Computed design rounds for a 93-residue minibinder against Mini-ribonuclease 3

The target was Mini-ribonuclease 3 from Clostridiaceae, possibly one domain of the full protein: MEKKDAINLNPLILAFVGDSTFENFVRERIIRRGTASLPHKLHIEAIRYVKAANQSYIMEVIESLLSEEEAYIYKRGRNMKSMTVPKNAKVIDYRRATGFEALIGYLFLTGEEKRLNEIMELSAKAIEERKDEAHRDMKGVNDNGQERRT
Starting minibinder: NFFFFLAYYAELSPEEQREFFQELAQVFEQMSSEQFQRLLKALARKFGPELEHPFAELIKEARGASREERRRYFFEFFFALLAYYAERRRAAQ

All structures and effects on binding reported here came from a structure prediction model's own rating of the interface; none was measured.

1. Round 1 tested Y8F/A42E/F77L on the starting design. The combination was computed to be strongly unfavorable, so the start remained the running best. On helix 1, Y8 had packed against the target's L12 and M80; on helix 3, A42 had sat against S20 and N24; F77, on helix 5, had only grazed F16. The model gave no reliable placement for the variant, so new contacts cannot be read. One possible reason is that E42 brought bulk and charge to a spot that had held a small side chain.

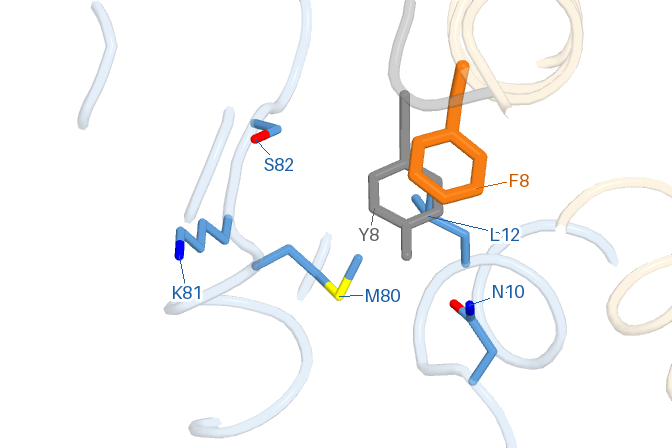
Close-up of Y8F near the target's N10, L12, M80, K81 and S82, with the old side chain gray, the new one orange and the target's residues blue. Throughout, dashed lines are the polar contacts of just the one model drawn; a bond that most other predictions lack is treated as absent in the text.

2. Round 2 put F28N/F47M into the starting design. Predicted affinity decreased greatly, and neither mutation was kept. F28, on helix 2, had packed on the target's F16, while F47 on helix 3 had made only slight contact with S20. The variant's pose was too uncertain to interpret. Polar asparagine probably suited the aromatic F16 less well than phenylalanine had, though F47M may have contributed.

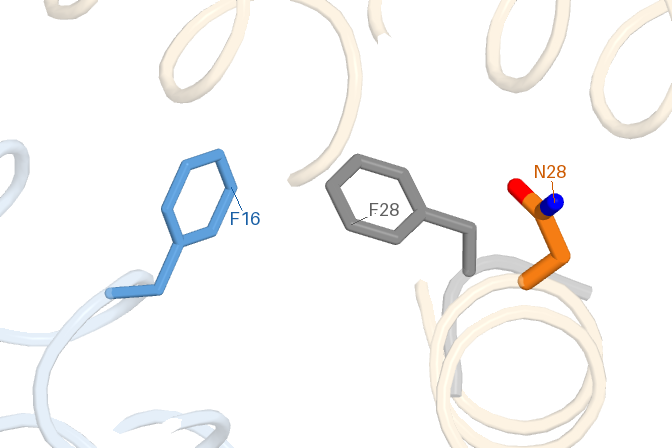
Close-up of F28N beside the target's F16, with the variant laid onto the earlier design's pose.

3. Round 3 combined F3H/L39W. By the model, the variant was less likely to bind, and the running best was unchanged. Position 3, in the N-terminal loop, had no steady target contact before or after. On helix 3, L39 had packed on the target's V17; W39 reached F16, V17 and F108 and formed an H-bond to S20. Meanwhile the binder's L43 lost its packing on S20. The added contacts do not explain the decline, though tryptophan's size may have disturbed its neighbors.

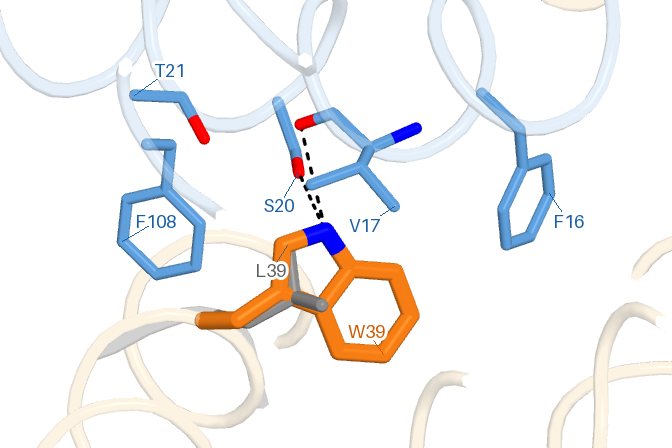
Close-up of L39W with the target's F16, V17, S20, T21 and F108.

4. Round 4 tried F3Y/A7G. Predicted affinity was essentially unchanged, and the pair was not carried forward. Y3, like F3, made no steady contact with the target. On helix 1, A7 had just brushed the target's T84, and G7 lost even that. Little contact was at stake at either position, which probably accounts for the flat result.

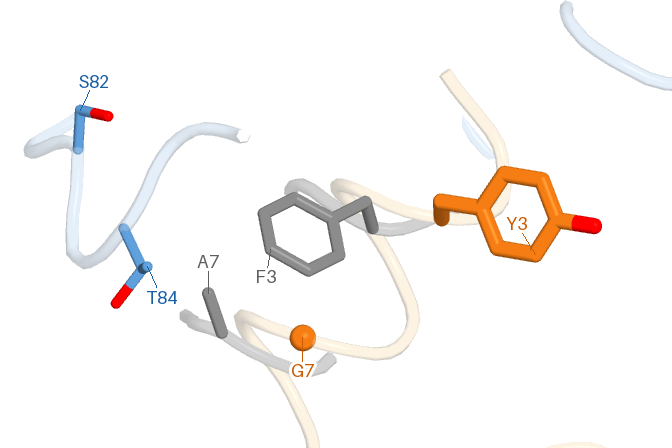
Close-up of F3Y and A7G near the target's S82 and T84.

5. Round 5 introduced R45H/K46L on helix 3. This was computed to be strongly unfavorable, and the start stayed in place. R45 had made an H-bond to the target's N24 and a salt bridge with E28; K46 had formed salt bridges with D19 and E23. No trustworthy pose emerged for the variant. Leucine cannot pair with acidic residues, so lost charge pairing is a likely reason, but the two mutations were not separated.

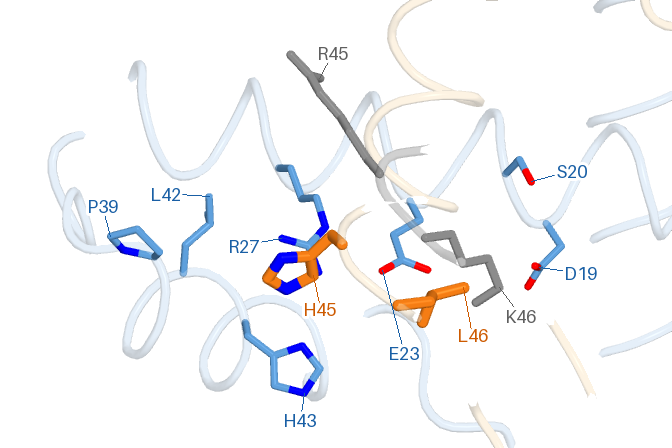
Close-up of R45H and K46L near the target's D19, S20, E23, R27, P39, L42 and H43, with the variant laid onto the earlier design's pose.

6. Round 6 joined F4I/A7L/K46A. The model made this variant much less likely to bind, and all three mutations were dropped. F4, on helix 1, had packed on the target's S82 and Y94; A7 had barely met T84; K46 had paired with D19 and E23. The new placement was unreliable. Alanine removed the positive charge at position 46, a plausible cause, but the aromatic ring at position 4 was lost in the same step.

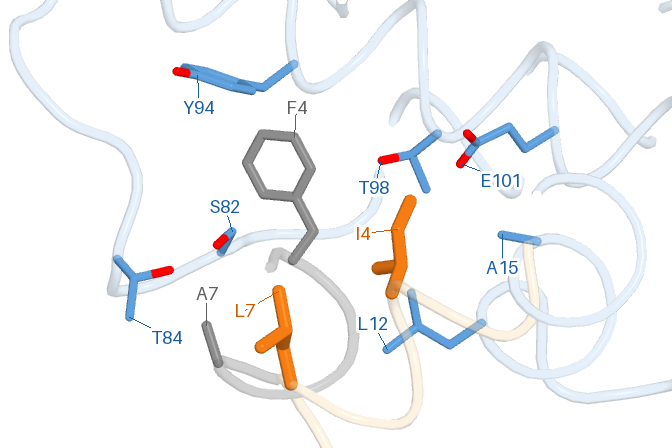
Close-up of F4I and A7L near the target's L12, A15, S82, T84, Y94, T98 and E101, with the variant laid onto the earlier design's pose.

7. Round 7 returned to the same helix 3 pair with R45N/K46Y. Predicted affinity decreased, and the running best did not change. N45 kept the H-bond to the target's N24 but lost the salt bridge with E28. Y46 packed on E23 without either of lysine's salt bridges, and the binder's N1 also lost its H-bond to Q55. The loss of two positive charges facing acidic residues probably mattered.

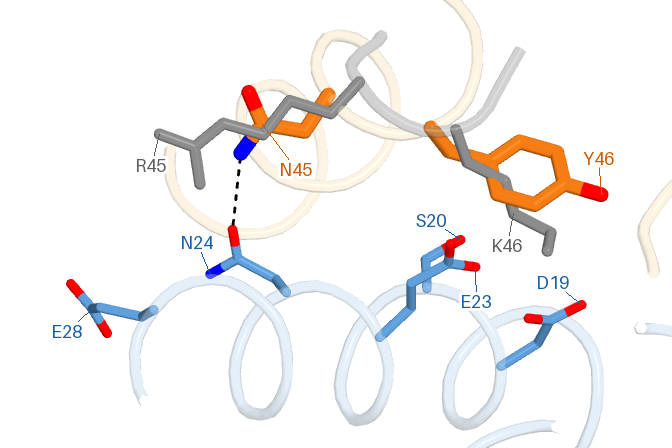
Close-up of R45N and K46Y with the target's D19, S20, E23, N24 and E28.

8. Round 8 tested F3Y/V27A/R38D. The trio was computed to be strongly unfavorable and was set aside. V27, on helix 2, had packed on the target's M1, L9 and L109, while R38 on helix 3 had packed on F108 and formed a salt bridge with E113. The variant had no dependable pose. F3Y had been neutral alongside A7G, so suspicion falls on the other two: D38 would place like charge near E113, and A27 offers less surface for packing.

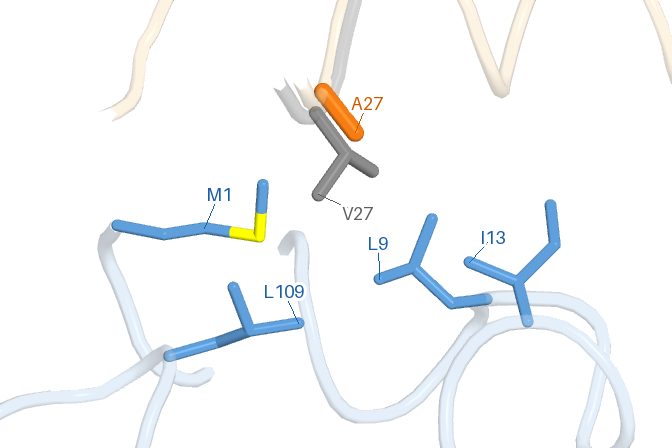
Close-up of V27A near the target's M1, L9, I13 and L109, with the variant laid onto the earlier design's pose.

9. Round 9 paired L24D/L43F. A large drop in predicted affinity followed, and the start was retained. L24, on helix 2, had packed on the target's I13; L43, on helix 3, had packed on F16 and S20. The model could not place the variant confidently. A charged aspartate against greasy I13 is the likelier problem, although the larger ring at position 43 was not tested alone.

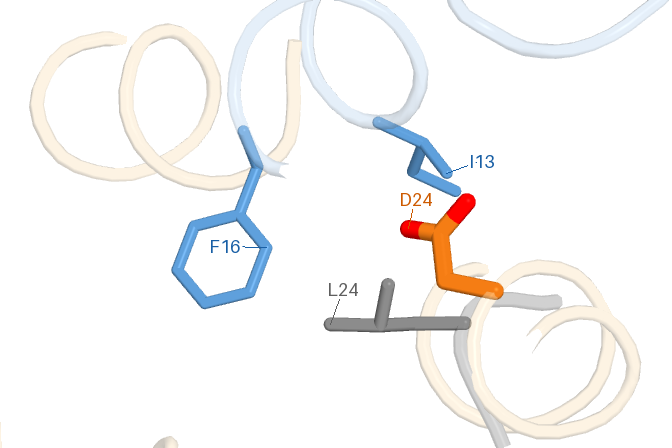
Close-up of L24D near the target's I13 and F16, with the variant laid onto the earlier design's pose.

10. Round 10 combined F4L/A42E. By the model, binding became much less likely, and neither mutation was adopted. F4 had packed on the target's S82 and Y94, and A42 on S20 and N24. Again the pose was unclear. Glutamate's size and charge may have fitted poorly where alanine had been, but the lost ring at position 4 could equally have contributed.

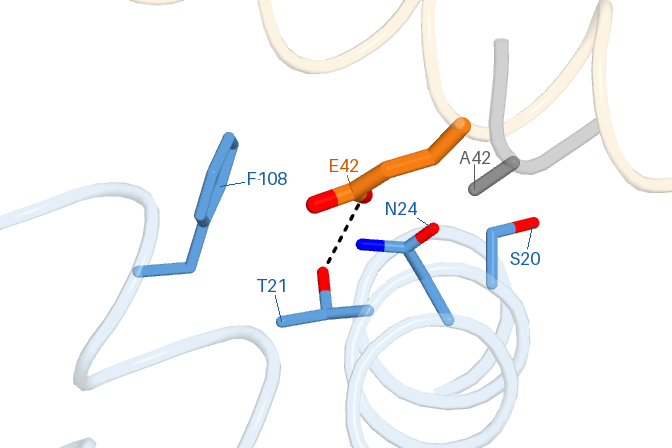
Close-up of A42E with the target's S20, T21, N24 and F108.

11. Round 11 made V27D/K46M. The result was computed to be strongly unfavorable, leaving the starting design as the running best. V27 had packed on the target's M1, L9 and L109, and K46 had bridged to D19 and E23. No reliable new contacts could be read. The pair put a charge among hydrophobic residues and removed one opposite acidic residues; either change could plausibly hurt.

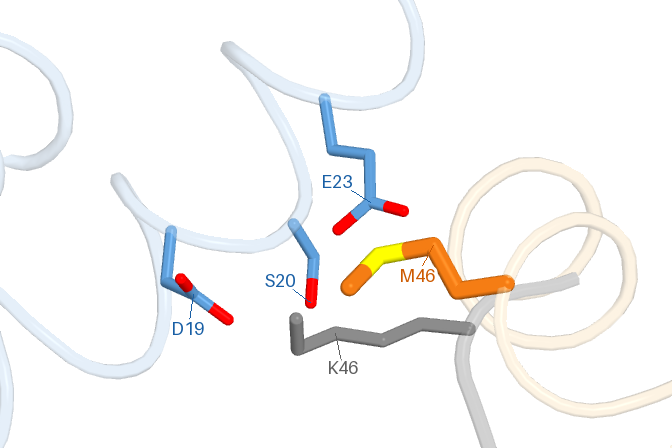
Close-up of K46M near the target's D19, S20 and E23, with the variant laid onto the earlier design's pose.

12. Round 12 tried F5Y/M31K. Predicted affinity fell sharply, and the pair was rejected. F5, on helix 1, had packed on the target's L12 and F16; M31, in the loop after helix 2, had lightly touched L109. The variant's placement was not dependable. Both mutations added polarity beside hydrophobic target residues, which may explain the loss, but their shares are unknown.

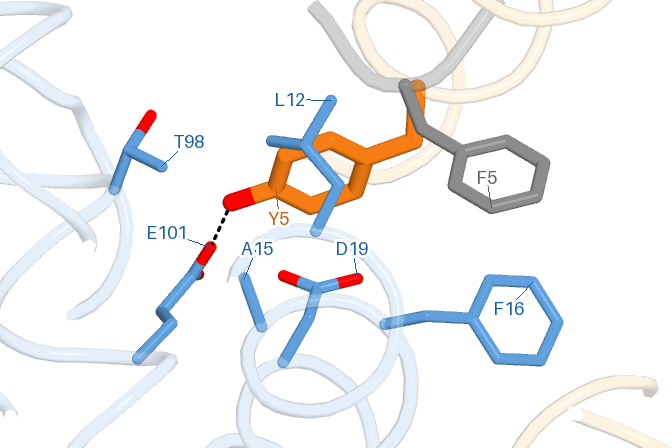
Close-up of F5Y with the target's L12, A15, F16, D19, T98 and E101.

13. Round 13 tested N1G/Y8Q. The pair was computed to be favorable and became the new running best. G1 gave up N1's H-bonds to the target's Q55 and E101. Q8 kept packing on L12, exchanged M80 for M83, and its side chain formed an H-bond to the backbone of T84. The binder's K41 gained a salt bridge with E28, while L39 lost V17 and L43 lost S20. The new H-bond from Q8 is a reasonable explanation, though N1G was not isolated.

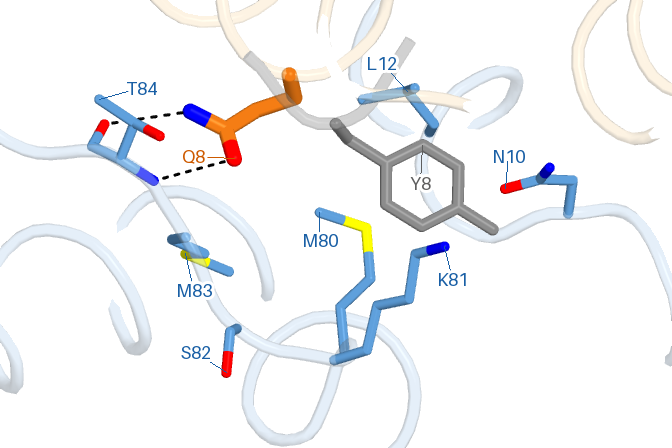
Close-up of Y8Q with the target's N10, L12, M80, K81, S82, M83 and T84.

14. Round 14 added Q8N/E23Q/Q30A to that design. Predicted affinity held about level, so the running best stood. N8 preserved the H-bond to the backbone of the target's T84 and the packing on L12, with M80 replacing M83. On helix 2, Q23 retained E23's packing on L9 and I13 and its H-bond to the backbone of N10, and A30 still met M1. Elsewhere, L39 and L43 recovered packing while K41 lost its salt bridge with E28. Similar polar groups at positions 8 and 23 probably kept the result steady.

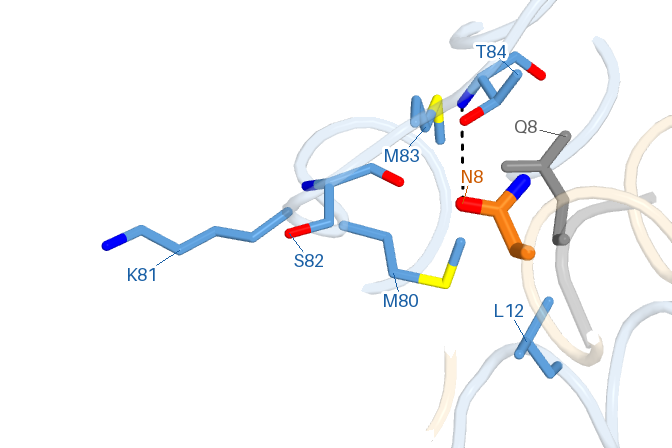
Close-up of Q8N with the target's L12, M80, K81, S82, M83 and T84.

15. Round 15 applied K46L/F78L. The model rated the variant less likely to bind, and it was discarded. K46 had formed salt bridges with the target's D19 and E23; L46 only skimmed S20 and E23. On helix 5, L78 gained packing on F16, where F78 had made no steady contact. That gain evidently did not offset the whole change, and the missing positive charge is the likely reason.

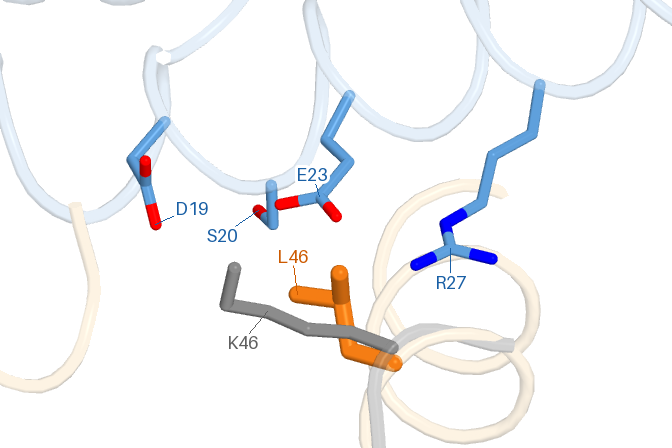
Close-up of K46L with the target's D19, S20, E23 and R27.

16. Round 16 brought in F20I/L39T/R70K. Predicted affinity increased, and all three mutations joined the running best. On helix 2, F20 had packed on the target's L12 and I13, whereas I20 packed on N10. T39 lightly touched S20 and F108, and position 70, on helix 5, had no steady contact either way. L24 gained F16, L43 gained F16 and S20, and K41 lost its salt bridge with E28. Smaller side chains at 20 and 39 may have let neighbors pack better, but no single mutation can be credited.

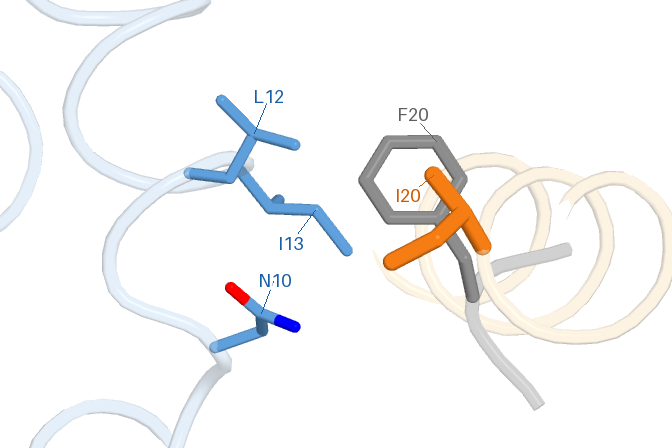
Close-up of F20I with the target's N10, L12 and I13.

17. Round 17 tested E23A/Q35G. This was computed to be strongly unfavorable, and the running best was kept. E23 had packed on the target's L9 and I13 and made an H-bond to the backbone of N10; A23 barely met I13. Q35, on helix 3, had packed on F108 and made H-bonds to the backbone of F108 and L109, all lost with G35. V27 and Q30 also lost contacts with M1, and V27 lost L9. The missing polar side chains likely explain much of the decline.

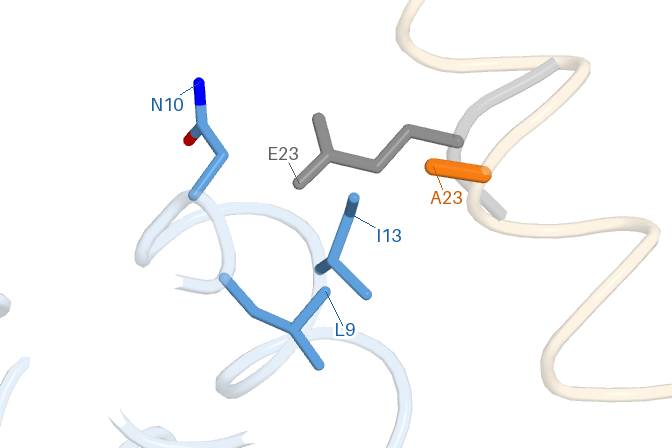
Close-up of E23A with the target's L9, N10 and I13.

18. Round 18 combined L12M/A42G. The model made the variant much more likely to bind, and it became the running best. The binder's own position 12, in a loop, went from no steady contact to a faint touch on the target's L12. A42 had packed on S20 and N24; G42 instead made an H-bond from its backbone to N24. I20 gained packing on L12 and I13, and V27 on I13. Glycine's lack of a side chain may have allowed a closer approach, but L12M was not separated from it.

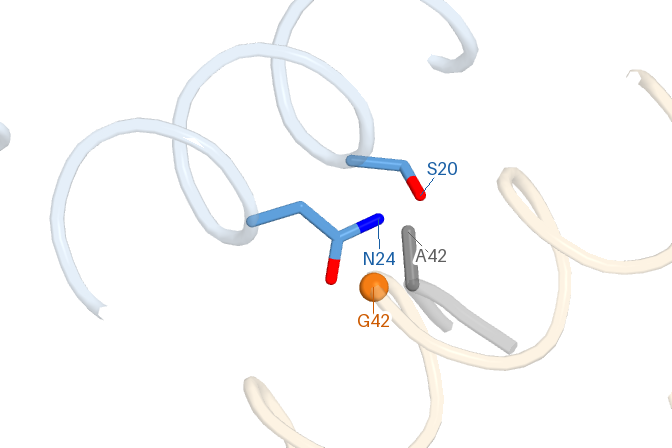
Close-up of A42G with the target's S20 and N24.

The overall best was the round 18 design, which carries N1G/Y8Q/L12M/F20I/L39T/A42G/R70K and has a much higher predicted affinity than the start: GFFFFLAQYAEMSPEEQREIFQELAQVFEQMSSEQFQRTLKGLARKFGPELEHPFAELIKEARGASREEKRRYFFEFFFALLAYYAERRRAAQ

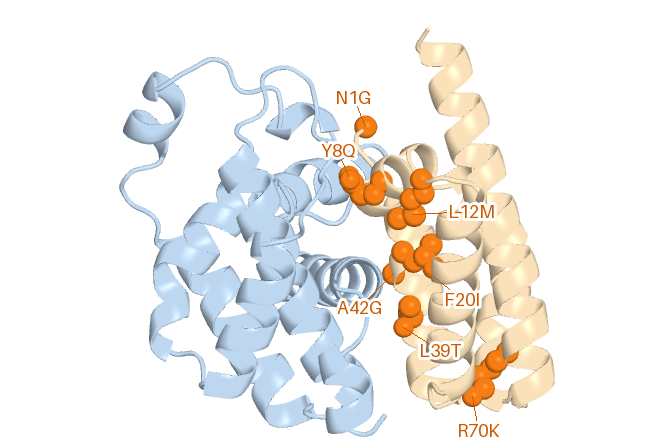
The whole final complex, with the target pale blue, the binder pale orange and the side chains that differ from the start shown as orange spheres.

What this target wants from a binder, as far as the predictions favor anything, is a hydrophobic core framed by well-placed polar and charged groups. On helix 1, F4 and F5 face a patch that includes the target's L12 and F16; keeping both phenylalanines is the safer choice, since every replacement tried there came in a losing combination. Position 8 favors a polar side chain that can reach the backbone of T84: glutamine and asparagine both did so, while phenylalanine appeared only in a poor combination.

On helix 2, L24, V27 and F28 should stay hydrophobic to meet I13, L9, L109 and F16. Position 20 accepts isoleucine. Position 23 needs a side chain that can make an H-bond to the backbone of N10; glutamate and glutamine both managed it, and alanine did not.

On helix 3, K46 has the most consistent record. Leucine, alanine, tyrosine and methionine all appeared in losing variants, which supports a positive charge facing D19 and E23, although each came with other mutations. R45 and R38 likewise suit nearby acidic residues, and Q35 is worth keeping for F108. Position 42 should be small: glycine was in the best design, and glutamate was in two strongly unfavorable ones. Position 39 seems better without tryptophan. The main things to avoid are acidic groups in the hydrophobic core or near E113, and the loss of positive charge opposite D19 and E23.